Designing a nanobody against GrdX

The target is the GrdX protein from Synergistota, possibly a single domain of it.

Target sequence: MKNILVVTNNPLAFEKYENSRKVEGSPVEVVEEASRMMLEGYSLLGSPLPPNGRLMKNPYRSIALVEEKGQSKSGRDLLLLENARQSLGETPFLSSEGGRGKDLAFMDLELLETSLGHR

Starting nanobody, numbered sequentially along the chain: DVQLVESGGGVVQPGGSLRLSCVASGYTVDLDLMGWYRQAPGKEREKVAHIVGSTSTNYADSAKGRFTISRDESKNTVYLQMNSLRPEDTAAYYCRAWSLDVGASYWGQGTLVTVSS

In silico complex, binder last:
């Protein structure tokens, strides 16, 4: 059984996945925490970015990782995460105020589940 | 102002097939996710399948292997091909679309699917 960890600032994803790590802040902080988890022996399960630039504006982001006990970290994963951090750092995220937060959180969760289902 | 109109529901015997369609119209924003949800009598609405963009799909466990979602962006239409139908698939099926620009979902009025002998 794979040890999947979800790193997320999305309350819906945090509530749904028992093995999850809550991050305060923007998607940039989520990517930064995922990068730290690489040092703890995790690797990426899927892309750290949404499938297109429109979806990058979502203030919620969830990243799935797989625990790779006893394995060397992948330099490719660290490069992908640094590229994601750079792209997200330039992104004007949408506000989650005004009732939109639930739908934005829902969309992030759906993207996460799409990523998990494609493994 | 987005309008979603479902069609293709009906009565079918167990083992049968139906193809649902949902046409989106009246919109000036991109629709980033489209999908199908269902609600059986006395139950909560549940996801059946969704598609992000035109190629990234996800299915509920109950739908995997039997249902196929697809999207034709040129016709502003999302489809649900339902094969090997069972009585427990009986429900109202709703189309959902979601736009990042608005941060909101749009729902259709639903189409009834009844699977009975």
């Amino acid at each position: 059984m794979k040890n999947i960890l979800v790193v997320t600032n999305n309350p819906l994803a945090f509530e749904k996945y028992e093995n999850s790590r809550k991050v305060e802040g923007s998607p940039v902080e989520v990517v930064e925490e995922a990068s730290r988890m690489m040092l703890e022996g995790y690797s990426l399960l899927g892309s750290p970015l949404p499938p297109n630039g429109r979806l990058m504006k979502n203030p919620y982001r969830s990243i799935a990782l797989v625990e790779e006990k006893g394995q060397s970290k992948s330099g490719r994963d660290l490069l992908l995460l640094e590229n994601a951090r750079q792209s997200l750092g330039e992104t004007p995220f949408l506000s989650s105020e005004g009732g939109r937060g639930k739908d934005l959180a829902f969309m992030d969760l759906e993207l996460l589940e799409t990523s998990l289902g494609h493994r | 102002d987005v309008q979603l109109v479902e069609s293709g529901g009906g009565v079918v015997q167990p083992g049968g097939s139906l193809r649902l369609s949902c046409v989106a119209s009246g919109y000036t924003v991109d629709l980033d996710l489209m999908g199908w949800y269902r609600q059986a009598p006395g139950k909560e609405r549940e996801k059946v399948a969704h598609i992000v963009g035109s190629t990234s799909t996800n299915y509920a466990d109950s739908a995997k292997g039997r249902f196929t979602i697809s999207r034709d962006e040129s016709k502003n239409t999302v489809y649900l091909q339902m094969n090997s139908l069972r009585p427990e698939d009986t429900a109202a099926y709703y189309c959902r679309a979601w736009s990042l620009d608005v941060g909101a979902s749009y729902w259709g009025q639903g189409t009834l699917v009844t699977v009975s002998s």

All structures here are computed, so every effect on binding is a prediction and not a measurement.

1. The first variant carries S99->K in the binder's CDR3. The starting design, our baseline, has no reliable modelled position on the target, so S99 has no known partners. Predicted binding verdict: worsened. The lysine variant also fails to settle on the target, leaving no contacts to explain the drop. We keep serine.

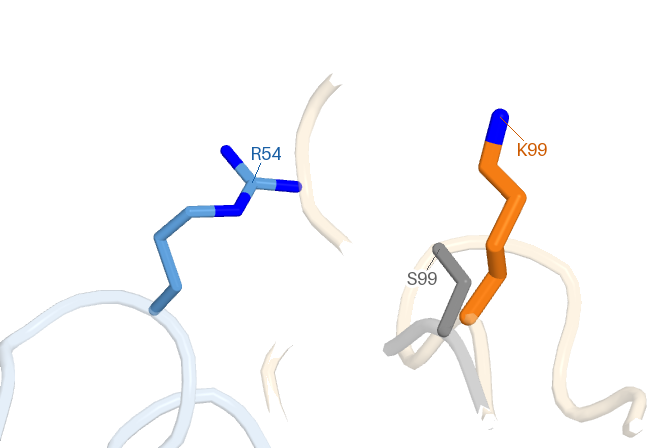
Binder mutation S99->K near target R54, with the old side chain in gray, the new one in orange and target residues in blue. In every panel, a dashed line is a polar contact in that particular model; the description keeps to bonds found in a majority of the models.

2. Next door in CDR3, L100->F trades a branched side chain for an aromatic ring. The leucine's contacts are likewise undefined. Relative to the baseline, L100->F is predicted to bind worse. The placement remains uncertain, so the structure offers no reason, and leucine stays.

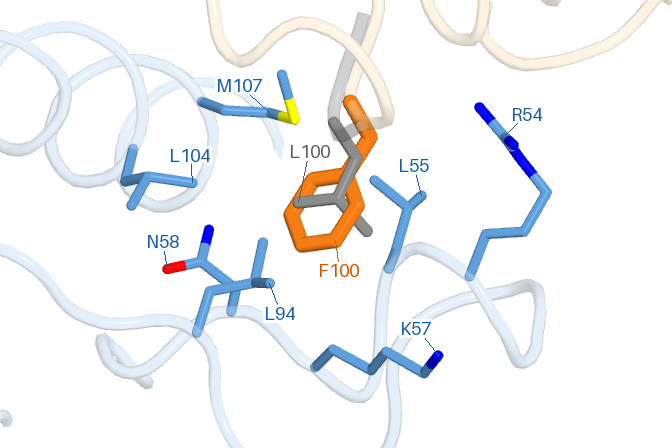
Binder mutation L100->F with target residues including R54, L55, L94 and M107.

3. In CDR2, V52->N replaces a small hydrophobic residue, as yet without assignable partners, with a polar amide. In the prediction, this seems to leave complex formation essentially unaffected. There is still no dependable binding geometry, and the mutation is not kept.

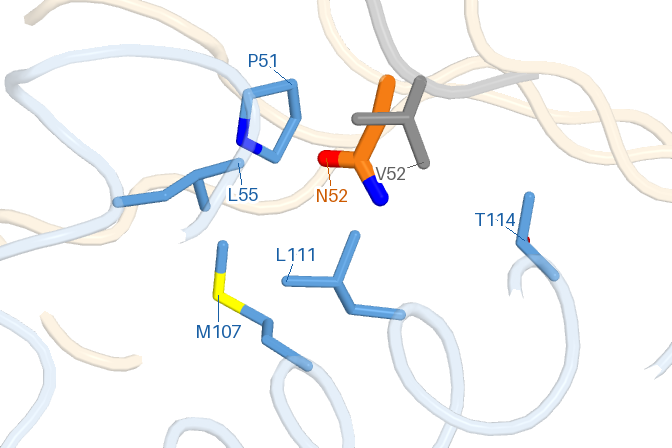
Binder mutation V52->N with target P51, L55, M107, L111 and T114.

4. At the same position, V52->L lengthens the valine by one carbon and keeps it hydrophobic. Predicted binding strength is higher than for the baseline. The nanobody now takes up a defined position, with L52 resting against L55 and L111, two helical leucines of the target. Leucine plausibly reaches a nonpolar patch that valine is too short for and asparagine too polar for. This variant becomes the baseline.

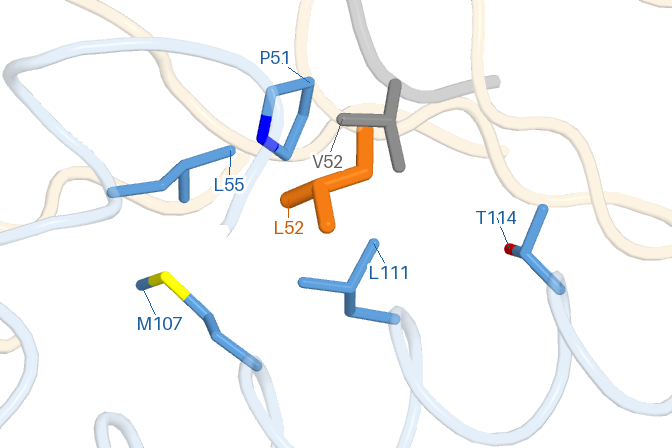
Binder mutation V52->L with target P51, L55, M107, L111 and T114.

5. W98->N replaces a large CDR3 ring that lies against target D103, F106 and M107. The predicted call: better. The smaller N98 still touches F106 and M107, and its neighbors shift. Binder R96 now meets F106, while binder H50 leaves that ring and forms hydrogen bonds to target T114 and the backbone of E110. Removing bulk may let the nanobody sit more comfortably along this helix. N98 joins L52 in the baseline.

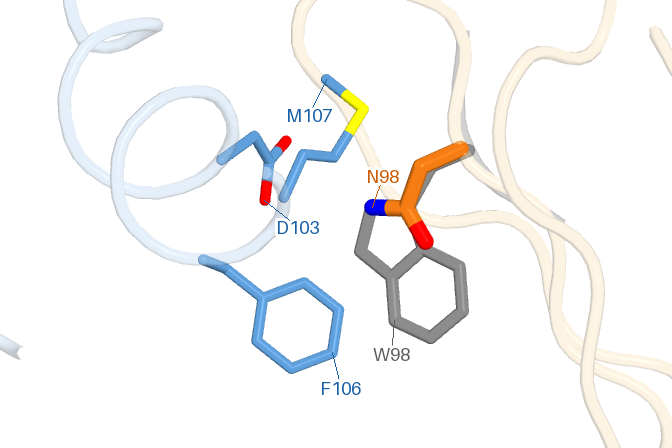
Binder mutation W98->N with target D103, F106 and M107.

6. D32->V changes a CDR1 aspartate that forms a salt bridge with target R54. Predicted binding verdict: greatly worsened. The nanobody no longer has a reliable placement. Valine cannot pair with arginine's positive charge, which is the likely cause, though its branched, nonpolar shape could also contribute. We keep aspartate.

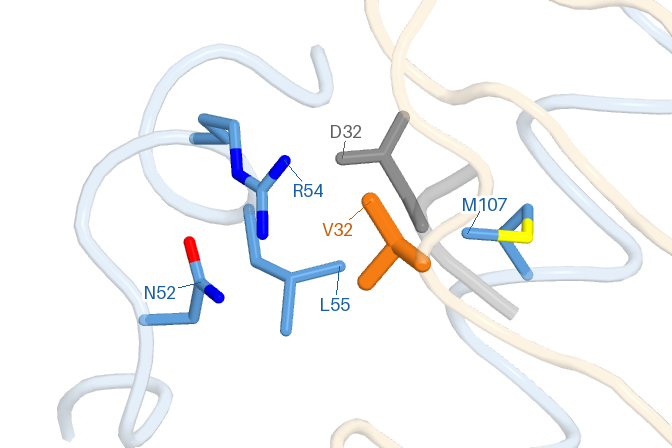
Binder mutation D32->V with target N52, R54, L55 and M107.

7. R96->Y, at the base of CDR3, alters an arginine that leans on target F106. Relative to the baseline, the variant is expected to bind far worse. Tyrosine still contacts F106, but the surroundings rearrange. Binder L33 loses target M107, and binder H50 gives up its hydrogen bonds to T114 and the E110 backbone and returns to F106. New contacts, from binder N58 to target E110 and binder N98 to target D103, do not compensate. Perhaps arginine's flexible, charged side chain fits against F106 in a way a rigid ring cannot. Arginine stays.

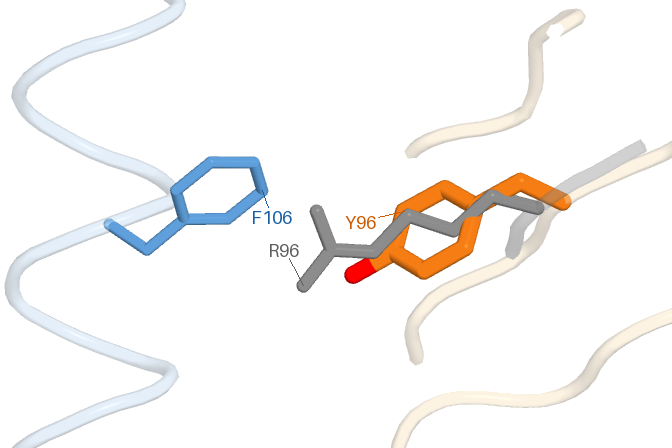
Binder mutation R96->Y with target F106.

8. D32->S puts a small polar residue in place of the aspartate paired with target R54. In the model, this seems to strongly disfavor complex formation, and again no defined placement survives. Serine and valine differ in shape and polarity but both lack a negative charge, so the lost salt bridge is the simplest explanation for both results. D32 remains.

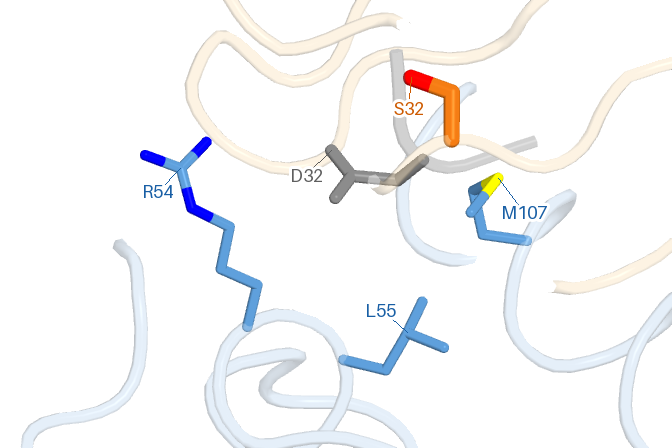
Binder mutation D32->S with target R54, L55 and M107.

9. G53->E adds an acidic side chain to a CDR2 glycine that only grazes target N52 and L55. Predicted binding strength is far lower than for the baseline. E53 gains a hydrogen bond to target N52, and the binder's CDR3 adds contacts with target N58, D103 and L104, while binder H50 loses its bond to the E110 backbone. These changes do not account for so large a drop. The loop may need glycine's small size or backbone freedom, and we retain it.

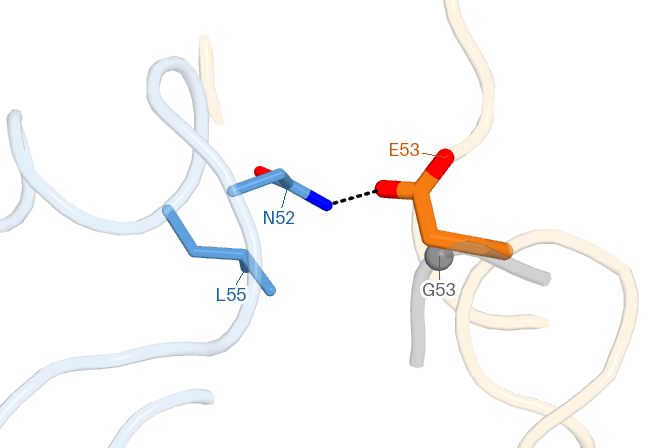
Binder mutation G53->E with target N52 and L55.

10. S99->L enlarges a CDR3 serine that, in the present baseline, brushes target R54 and M107. The predicted call: much worse. Leucine makes only marginal contact with M107, so its hydrophobic surface finds little use. Elsewhere, binder L52 reaches target P51, binder L100 reaches target N58 and L104, and binder H50 loses the E110 backbone bond. The added bulk may disturb the shape of CDR3, so the variant is dropped.

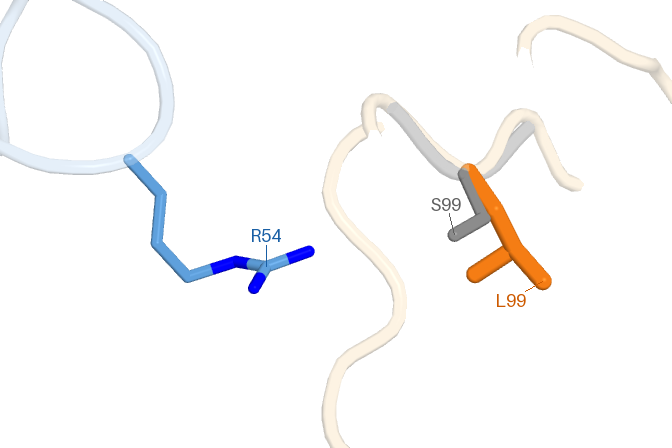
Binder mutation S99->L near target R54.

11. S56->L changes a CDR2 serine in light contact with target P51 and T114. Predicted binding verdict: steady. Leucine settles against P51, and binder S105 gains a hydrogen bond to target D103, while binder H50 loses its bond to the E110 backbone. The position seems to have room for a larger side chain without rewarding it, and the baseline keeps serine.

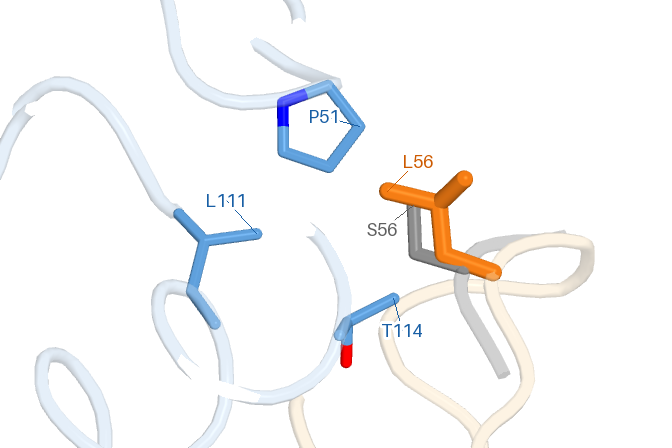
Binder mutation S56->L with target P51, L111 and T114.

12. S99->E places a negative charge on the CDR3 position that skims target R54 and M107. Relative to the baseline, it is predicted to bind much worse. Glutamate forms no salt bridge with R54 and only skirts M107. Salt bridges do appear elsewhere, from binder K47 to target E113 and binder D101 to target K57, without rescuing the variant. Positive, hydrophobic and negative replacements have now all lost to serine, which suggests that size matters more than charge here. S99 stays.

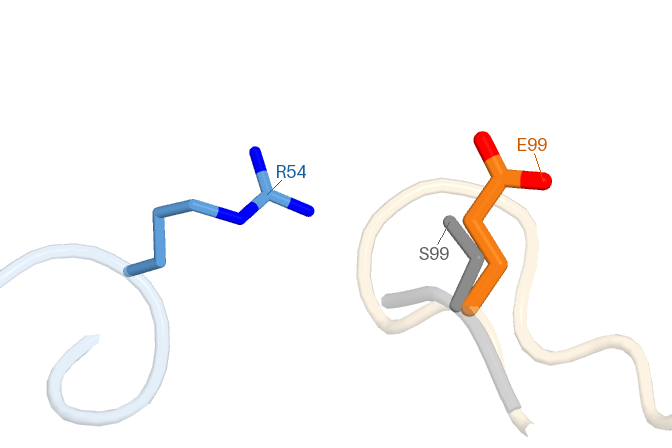
Binder mutation S99->E near target R54.

13. Y59->F removes the hydroxyl from a CDR2 tyrosine that has no lasting contact with the target. In the prediction, complex formation seems about unchanged. Phenylalanine makes no stable contact either, although neighboring binder N58 loses a hydrogen bond to the backbone of target E113. The hydroxyl apparently contributes little to the interface, and the baseline stands.

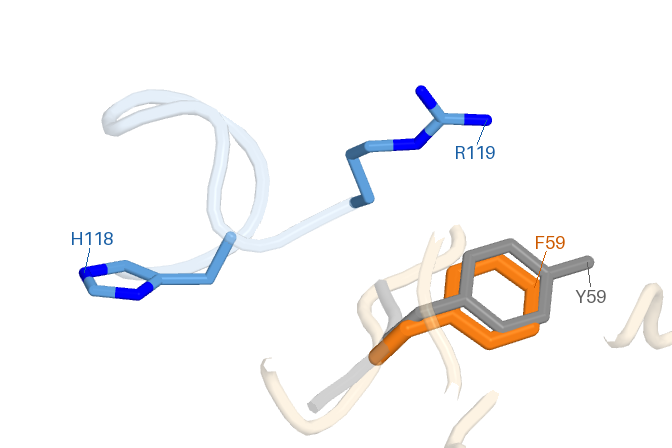
Binder mutation Y59->F with target H118 and R119.

14. H50->K replaces a CDR2 histidine that lies against target E110 and hydrogen bonds to its side chain, its backbone and T114. Predicted binding strength is far below the baseline's. Lysine keeps the packing and the backbone bond and forms a salt bridge with E110, but it loses T114. The compact histidine ring may fit this spot better than a long chain whose charge is costly to take out of water. A new salt bridge need not mean a gain, and H50 is retained.

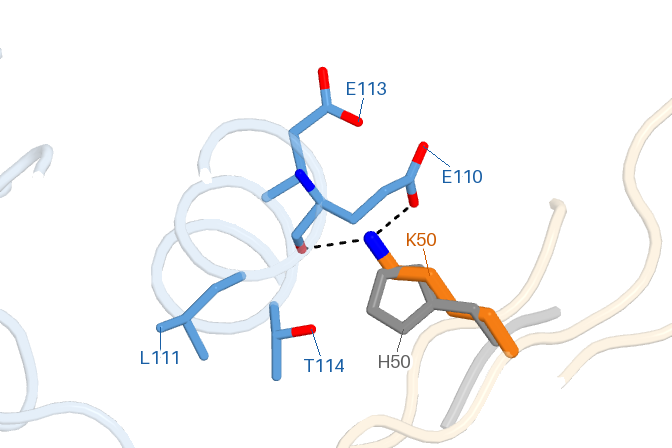
Binder mutation H50->K with target E110, L111, E113 and T114.

15. S105->R changes a CDR3 serine whose backbone hydrogen bonds to target D103. The predicted call: worse. A salt bridge from arginine to D103 replaces that bond, and binder L100 picks up target N58. The charge pair may not repay the cost of immobilizing a long side chain and losing the backbone bond. We keep serine.

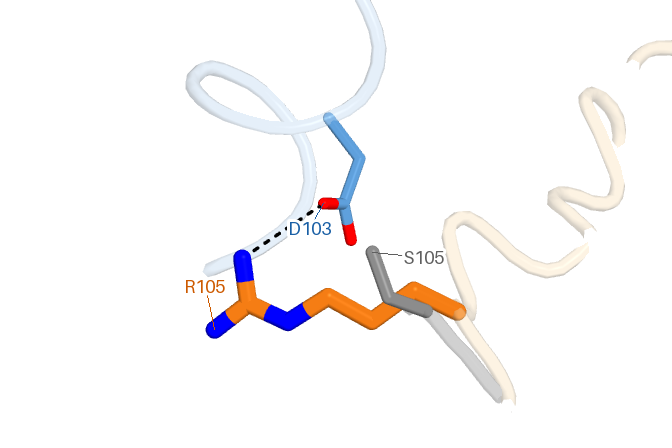
Binder mutation S105->R with target D103.

16. L33->M alters a CDR1 leucine nestled against target F106, M107 and E110. Predicted binding verdict: greatly improved. Methionine touches the same three residues, but CDR2 adjusts. Binder S56 closes onto target T114, and binder N58 trades its bond to the E113 backbone for bonds to the side chain and backbone of E110. Binder H50 releases T114 and the E110 backbone, so those two bonds appear dispensable. The unbranched, flexible methionine probably conforms better to the helix surface. M33 enters the baseline alongside L52 and N98.

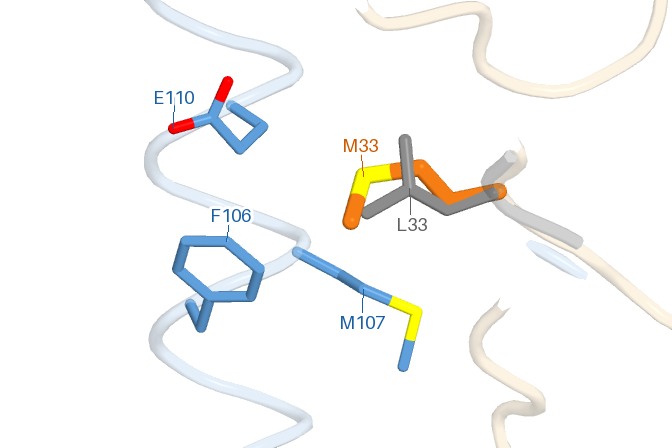
Binder mutation L33->M with target F106, M107 and E110.

17. L100->F is now made in a baseline where this CDR3 leucine sits among target R54, L55, N58, L94 and M107. Relative to that baseline, it is expected to bind far worse. The model can no longer place the nanobody reliably. A broad, rigid ring probably does not fit the hollow that leucine occupies, consistent with variant 2. Leucine stays.

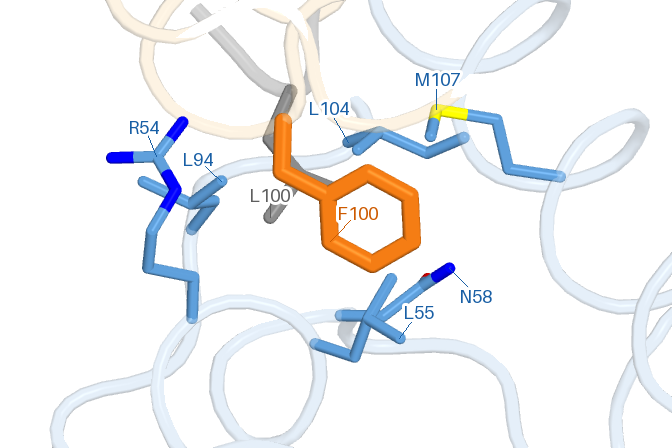
Binder mutation L100->F with target R54, L55, N58, L94, L104 and M107.

18. R96->I puts a shorter, branched hydrophobic residue in place of the CDR3 arginine resting on target F106. In the model, this seems to strongly disfavor complex formation, and the defined placement is lost. With tyrosine also faring badly, a merely hydrophobic or aromatic partner for F106 looks insufficient. Arginine's reach or charge may matter, though these variants cannot tell us which. R96 is kept.

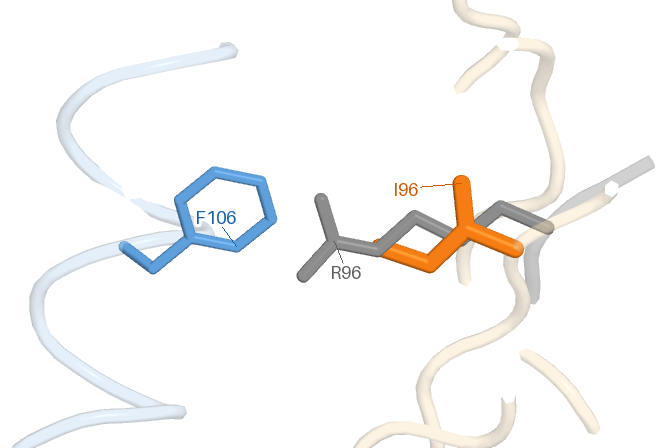
Binder mutation R96->I with target F106.

The best design overall is variant 16, which combines V52->L, W98->N and L33->M. It is predicted to bind far better than the starting nanobody, and its interface is modelled with confidence.

Final sequence: DVQLVESGGGVVQPGGSLRLSCVASGYTVDLDMMGWYRQAPGKEREKVAHILGSTSTNYADSAKGRFTISRDESKNTVYLQMNSLRPEDTAAYYCRANSLDVGASYWGQGTLVTVSS

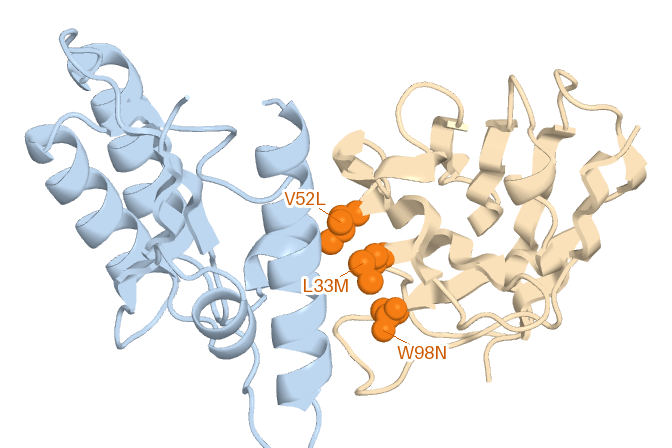
The final complex, with the target in pale blue, the binder in pale orange and side chains that differ from the start as orange spheres.

What does this target want from a binder? The predictions favor closely fitting, non-aromatic hydrophobic side chains at three binder positions. Methionine at 33 lies on target F106, M107 and E110. Leucine at 52 covers L55, E110 and L111. Leucine at 100 fills the space bounded by R54, L55, N58, L94 and M107.

Around these, the predictions favor specific polar partners. Target R54 forms salt bridges with binder D30, D32 and D101, of which only D32 is tested, and its charge appears essential. Target E110 takes a salt bridge from framework K47 and hydrogen bonds from binder H50 and N58. Position 96 prefers arginine against target F106. Position 98 prefers asparagine to tryptophan, and in the final model it hydrogen bonds to target D103 and touches M107.

The predictions argue against enlarging binder G53 or S99, placing aromatic rings at 96, 98 or 100, neutralizing D32 or R96, and introducing long basic residues at 50 or 105 for the sake of a salt bridge. Binder positions 56 and 59 tolerate the changes tried but gain nothing from them. On this surface, the models reward a good fit more consistently than additional contacts.